The target was the receptor-binding domain of mouse ephrin-A5: ADRYAVYWNSSNPRFQRGDYHIDVCINDYLDVFCPHYEDSVPEDKTERYVLYMVNFDGYSACDHTSKGFKRWECNRPHSPNGPLKFSEKFQLFTPFSLGFEFRPGREYFYISSAIPDNGRRSCLKLKVFVRPTN

The starting binder was an antibody Fv, with each chain numbered sequentially: VH: EVQLVQSGAEVKKPGESLKISCKGSGYTFIYEYLGWVRQMPGKGLEWMGLILMAISKTEYSPSFQGQVTISADKSITTAYLQWSSLKASDTAMYYCARQGTLFFPDDFSWGQGTLVTVSS VL: DIVMTQTPLSSPVTLGQPASISCRSSQSLLYSNGNNYLSWLQQRPGQPPRLLIYEASNRASGVPDRFSGSGAGTDFTLKISRVEAEDVGVYYCMQTFQRPYTFGGGTKVEIK

Backbone model:
């Protein structure tokens, strides 16, 4: 199983292009690394985010309020052990009826909203394509 | 456009065994949930359970647990619903259905139904 | 198990007039993101069911705009703004909030 690292910050050039995507296989992992700063950087100068999974319309509009699923909070910019890390396994099955299950040949979408809210002007978004299996 | 084709109508006696089938098409079919739904004569719909063929994972409604067996042969994209000993109360229309998922909730399609009649 | 209760049992309607069908669940189908996991199905005479509405208010592909769904939590409504002859059949609500999935008892729509 492969792991894909995504550094979730506005200075990441992959996000600046607006078309950041990864192609994964079932049972691969996504590792999201939150923004992280030296203690000397004031908190109001740090990026902080809430991350959501959304459908295509939410991805296109960068709109988590249209029934987005909250996933992770990037809210510790000075964490003592480095950036917060959150992981997603692209699994076919969960025991939960509303669990996050992934299917070959389908696309999945992640977006963030800034803390504090900045009116979606700093939209970071990621598309994940799960490769078909033959 | 995903088509589910079910096996033909069955007339059986109580105590006999039966296995009915639902064949799907398309390369993604084994990665989708396939559910079974019963409709007794003149009655509504009842969800019986589902299978995810790719990993042979089944889940049953408590009302049907131990009453039927859901299985599949993924090499021919076919799911099965099976009784070891039929009862007259098993007389019903049985549908298979491709069920939507959290992010693709409108991916629904239904088979044409298999009428099972159990009478002495 | 989530119990789904539909009313009315039968809805005879004059052609071209509206119909309204109610569905009530024994527990909330509302998820924390504001989404309601309630579907409406149509079963025409002699045919398998088909999906009309998903997530309470979204029309499935190919479903005419005279069909609309509304409601939240435990109370949901399907409306047909102008009933046509092809709308005759039985309508079911179905919850997909948790397994086992469960259906309402059905509402028969017929032309009077």

All structures and effects of edits described here were computed, not measured.

## Round 1: VH R98D

For the VH R98D variant, predicted affinity declined. VH R98, in CDR-H3, had sat near the target's R106, so replacing its positive charge might have eased a repulsion. But the aspartate made no lasting contact, and VH Y33 lost its packing against target F93. The arginine may have helped position the surrounding loops.

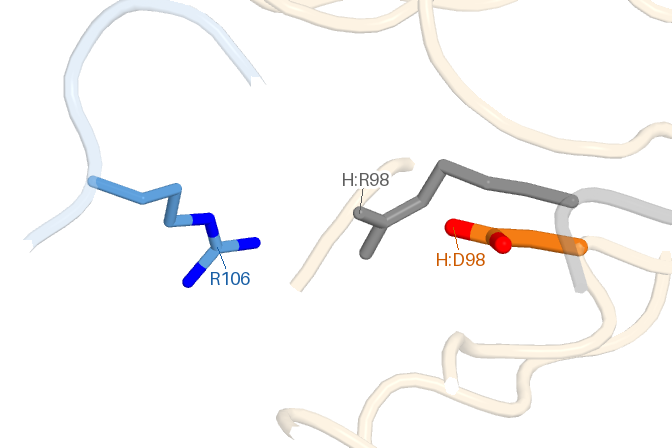
VH R98D beside target R106, with the old side chain in gray, the new one in orange and the target in blue. Dashes in these pictures mark polar contacts in a single prediction; the text goes by what most predictions agree on, which may be fewer bonds.

## Round 2: VH L102P

Following VH L102P, the modelled complex was far less stable. This CDR-H3 leucine had nestled against a hydrophobic patch formed by target F69, L98 and F100. Proline only grazed F69 and L98, probably because its compact ring lacked leucine's reach.

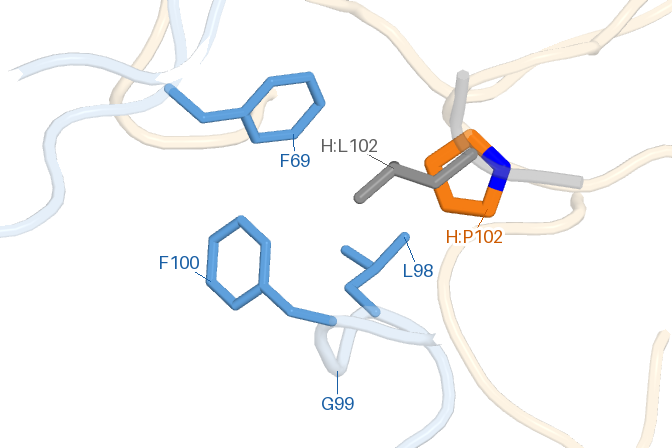
VH L102P with target F69, L98, G99 and F100.

## Round 3: VL N35Y

Given VL N35Y, predicted binding dropped sharply. In CDR-L1, the asparagine had rested against target K67. Tyrosine kept that contact, reached target F69 and hydrogen-bonded to the backbone of S66 and K67. However, VL Y31 lost target F69, and VH Y31 lost its hydrogen bond to target T133, suggesting that the larger ring disturbed the wider fit.

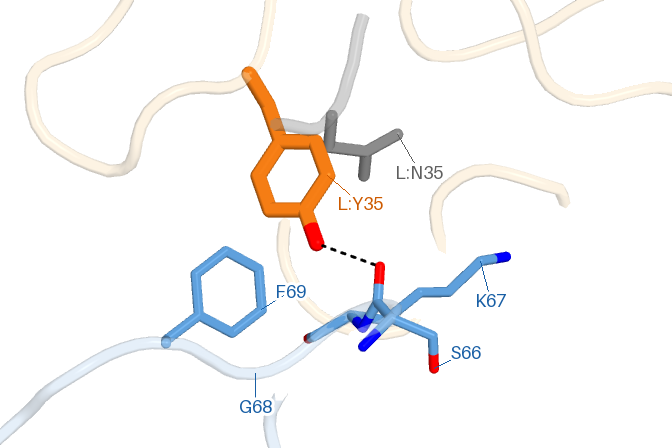
VL N35Y with target S66, K67, G68 and F69.

## Round 4: VH K57E

The VH K57E variant was predicted to bind much more weakly than the current lead, still the starting design. Either side chain packed against target F93 from CDR-H2. Farther away, VL gained hydrogen bonds, but VH L102 and F103 both lost target F69. The charge reversal may have shifted the binder at the expense of hydrophobic packing.

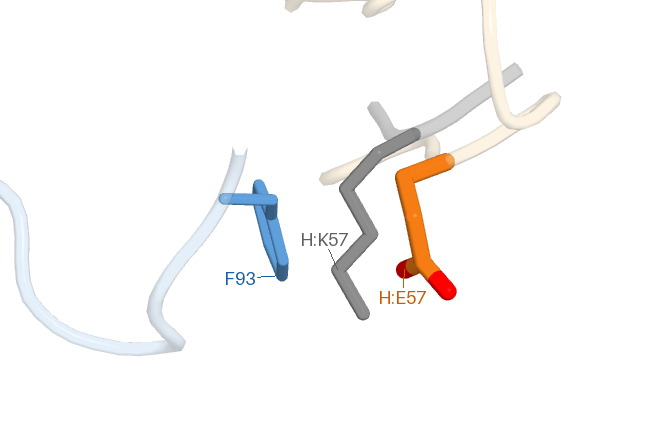
VH K57E beside target F93.

## Round 5: VH F29L and VL Y101L

Adding VH F29L and VL Y101L tightened predicted binding, and the pair entered the current lead. Neither position, in CDR-H1 and CDR-L3 respectively, touched the target consistently before or after. The contacts did not explain the gain, and neither edit could be credited alone.

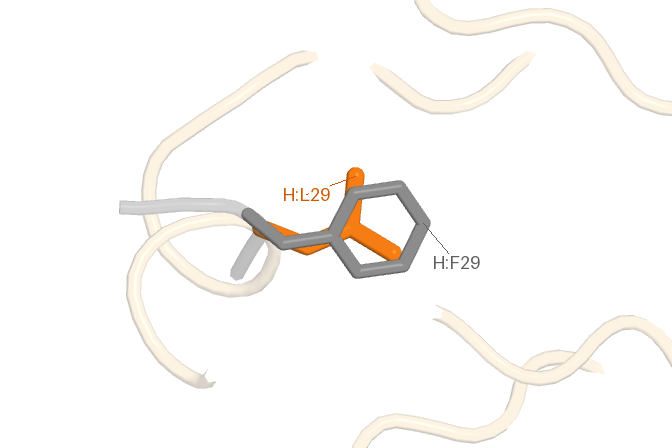
VH F29L, with no target residue near enough to show.

## Round 6: VH L102G and VL N33D

By the model's reckoning, the variant with VH L102G and VL N33D was a far weaker binder than the current lead. The leucine had covered the hydrophobic patch, while VL N33, in CDR-L1, had touched target K67 and F69 and hydrogen-bonded to the K67 backbone. The variant could not be placed reliably on the target, leaving its contacts unknown. Losing either the nonpolar side chain or the amide's hydrogen-bond donor could have hurt.

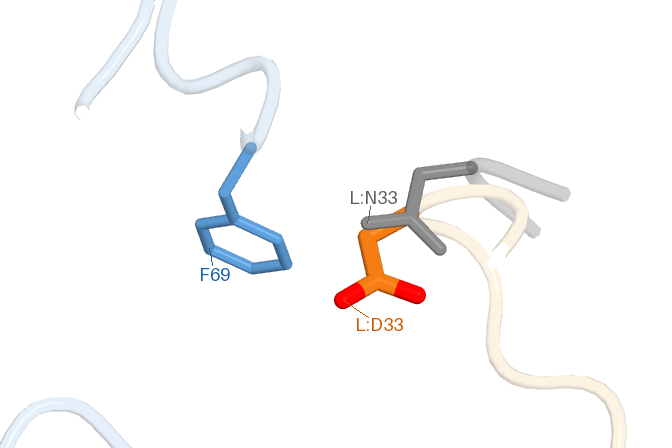
VL N33D near target F69, with the old binder overlaid on the new pose.

## Round 7: VH D107E

For VH D107E, computed affinity improved slightly, and the edit was kept. Both acids formed a salt bridge from CDR-H3 to target R106. Glutamate is longer by a methylene group, which may have let it make the same bridge more comfortably.

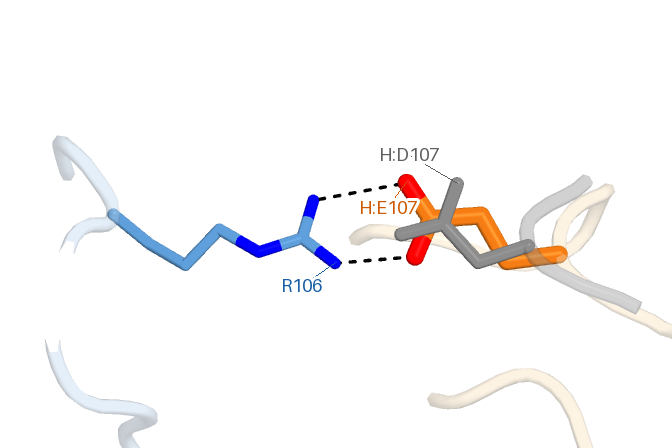
VH D107E beside target R106.

## Round 8: VL Q98T

Following VL Q98T, the predicted complex was about equally stable. The CDR-L3 glutamine had only brushed target S97, whereas threonine hydrogen-bonded to it. Next door, VL R99 lost its packing on that serine and its hydrogen bond to the target's T94 backbone. Gains and losses apparently cancelled, and the glutamine stayed.

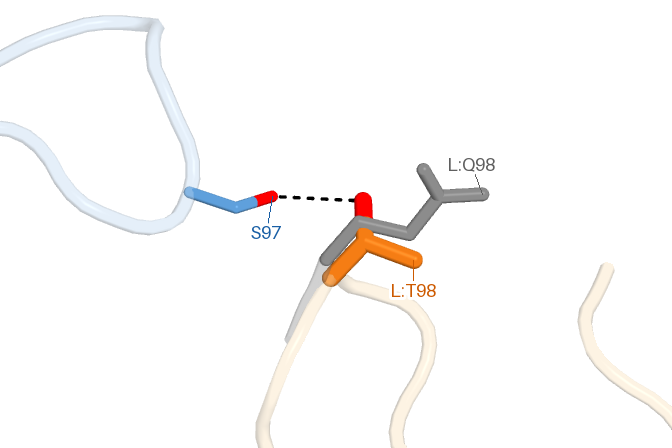
VL Q98T beside target S97.

## Round 9: VH T28E and VL F97L

With VH T28E and VL F97L, modelled binding dropped steeply. VH position 28, in CDR-H1, had no persistent target contact either way. VL F97, in CDR-L3, had pressed against target L98, but leucine merely skimmed it and S97, while VH L102 lost target F69 and F100. The missing ring was a plausible cause, though the edits were not tested separately.

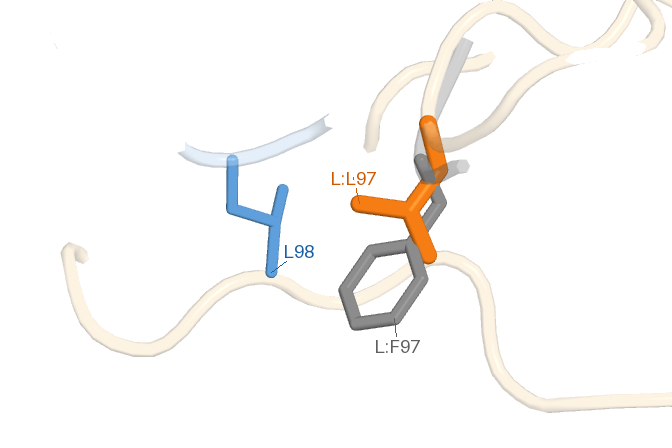
VL F97L beside target L98.

## Round 10: VH L52V

The VH L52V variant was about level with the current lead in predicted binding and was not kept. Valine packed against target L92 and F93 as leucine had, suggesting that this CDR-H2 site could accept a smaller hydrophobic side chain.

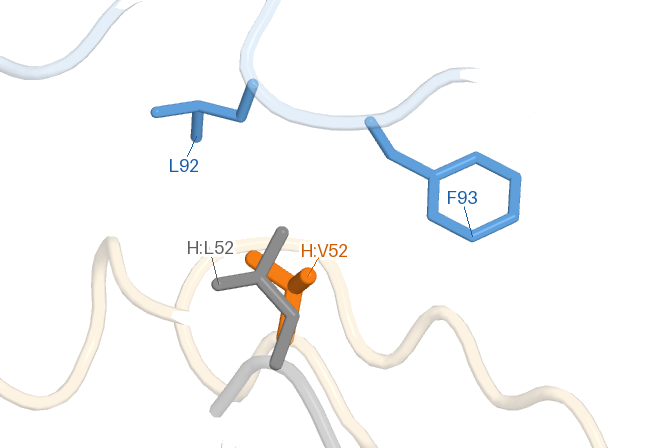
VH L52V with target L92 and F93.

## Round 11: VH Q99I

Adding VH Q99I made computed binding slightly tighter, and it joined the current lead. Neither residue at this CDR-H3 position held a target contact. Elsewhere, VH E32 gained a salt bridge to target R106, and VH I55 and E59 settled against target F93, so the benefit was probably indirect.

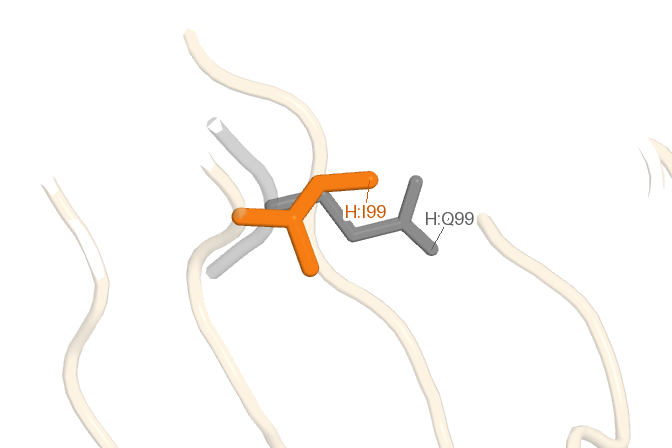
VH Q99I, with no target residue close enough to draw.

## Round 12: VH L52T

By the model's reckoning, VH L52T gave a much weaker binder than the current lead. Leucine had been touching target L92; threonine touched F93 instead, and VH K57 and E59 lost their hold on that ring. Threonine resembles the tolerated valine in shape, so its polar hydroxyl was the likely problem, although the two were tried on slightly different leads.

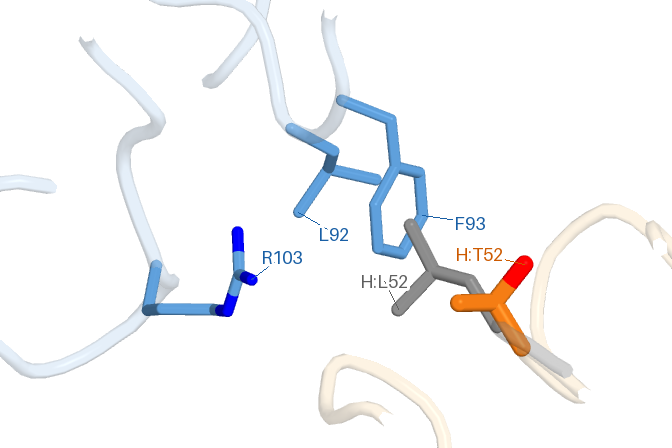
VH L52T with target L92, F93 and R103.

## Round 13: VH K57Y and VH L102W

For the variant combining VH K57Y and VH L102W, predicted affinity declined greatly. Tyrosine preserved lysine's contact with target F93. Tryptophan spread across target F69, S97, L98 and G99 and made a backbone hydrogen bond with L98, but gave up F100. VL Y31 and Y37 both lost target L98, perhaps crowded out by the bulky ring, though neither edit could be blamed alone.

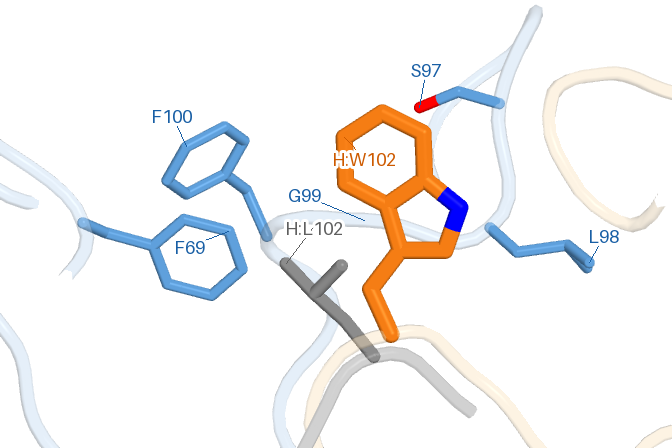
VH L102W with target F69, S97, L98, G99 and F100.

## Round 14: VL Y37F

Following VL Y37F, the modelled complex was about as stable as before, and the tyrosine stayed. Phenylalanine kept this CDR-L1 position's contact with target L98 and added F69, while VH L102 lost target L98. The tyrosine's hydroxyl therefore seemed dispensable.

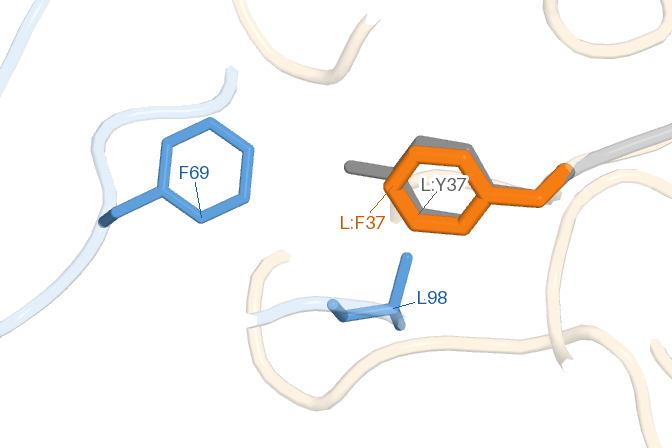
VL Y37F with target F69 and L98.

## What ephrin-A5 wanted from a binder

The best design, from round 11, carried VH F29L, Q99I and D107E plus VL Y101L, and was predicted to bind far better than the start: VH: EVQLVQSGAEVKKPGESLKISCKGSGYTLIYEYLGWVRQMPGKGLEWMGLILMAISKTEYSPSFQGQVTISADKSITTAYLQWSSLKASDTAMYYCARIGTLFFPDEFSWGQGTLVTVSS VL: DIVMTQTPLSSPVTLGQPASISCRSSQSLLYSNGNNYLSWLQQRPGQPPRLLIYEASNRASGVPDRFSGSGAGTDFTLKISRVEAEDVGVYYCMQTFQRPLTFGGGTKVEIK

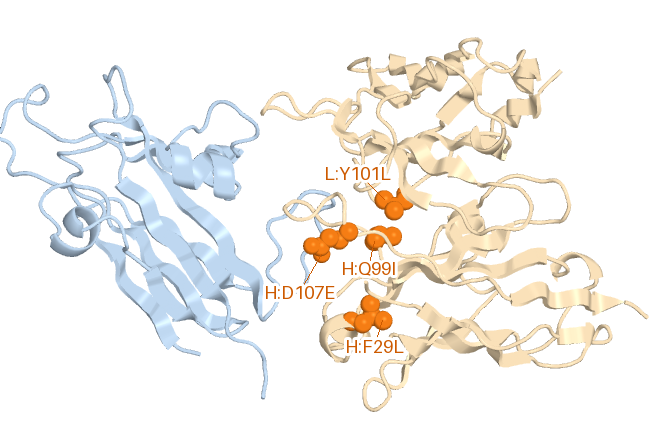
The final complex, with the target in pale blue, the binder in pale orange and side chains changed from the start as orange spheres.

The predictions favored close hydrophobic packing around target F69, L98 and F100, supplied by leucine at VH 102 and aromatic rings at VH 103 and VL 31, 37 and 97. At target L92 and F93, they favored nonpolar leucine or valine at VH 52, with lysine retained at VH 57. VH Y31 and Y33 added packing and hydrogen bonds, while acids at VH 32 and 107 paired with target R106, glutamate being slightly preferred at 107.

The predictions disfavored proline at VH 102, threonine at VH 52, tyrosine at VL 35 and charge reversals at VH 57 and 98. Extra hydrogen bonds did not improve modelled binding when existing packing was lost. The computed gains came from preserving the interface while adjusting a salt bridge and loop residues that made no lasting contact with the target.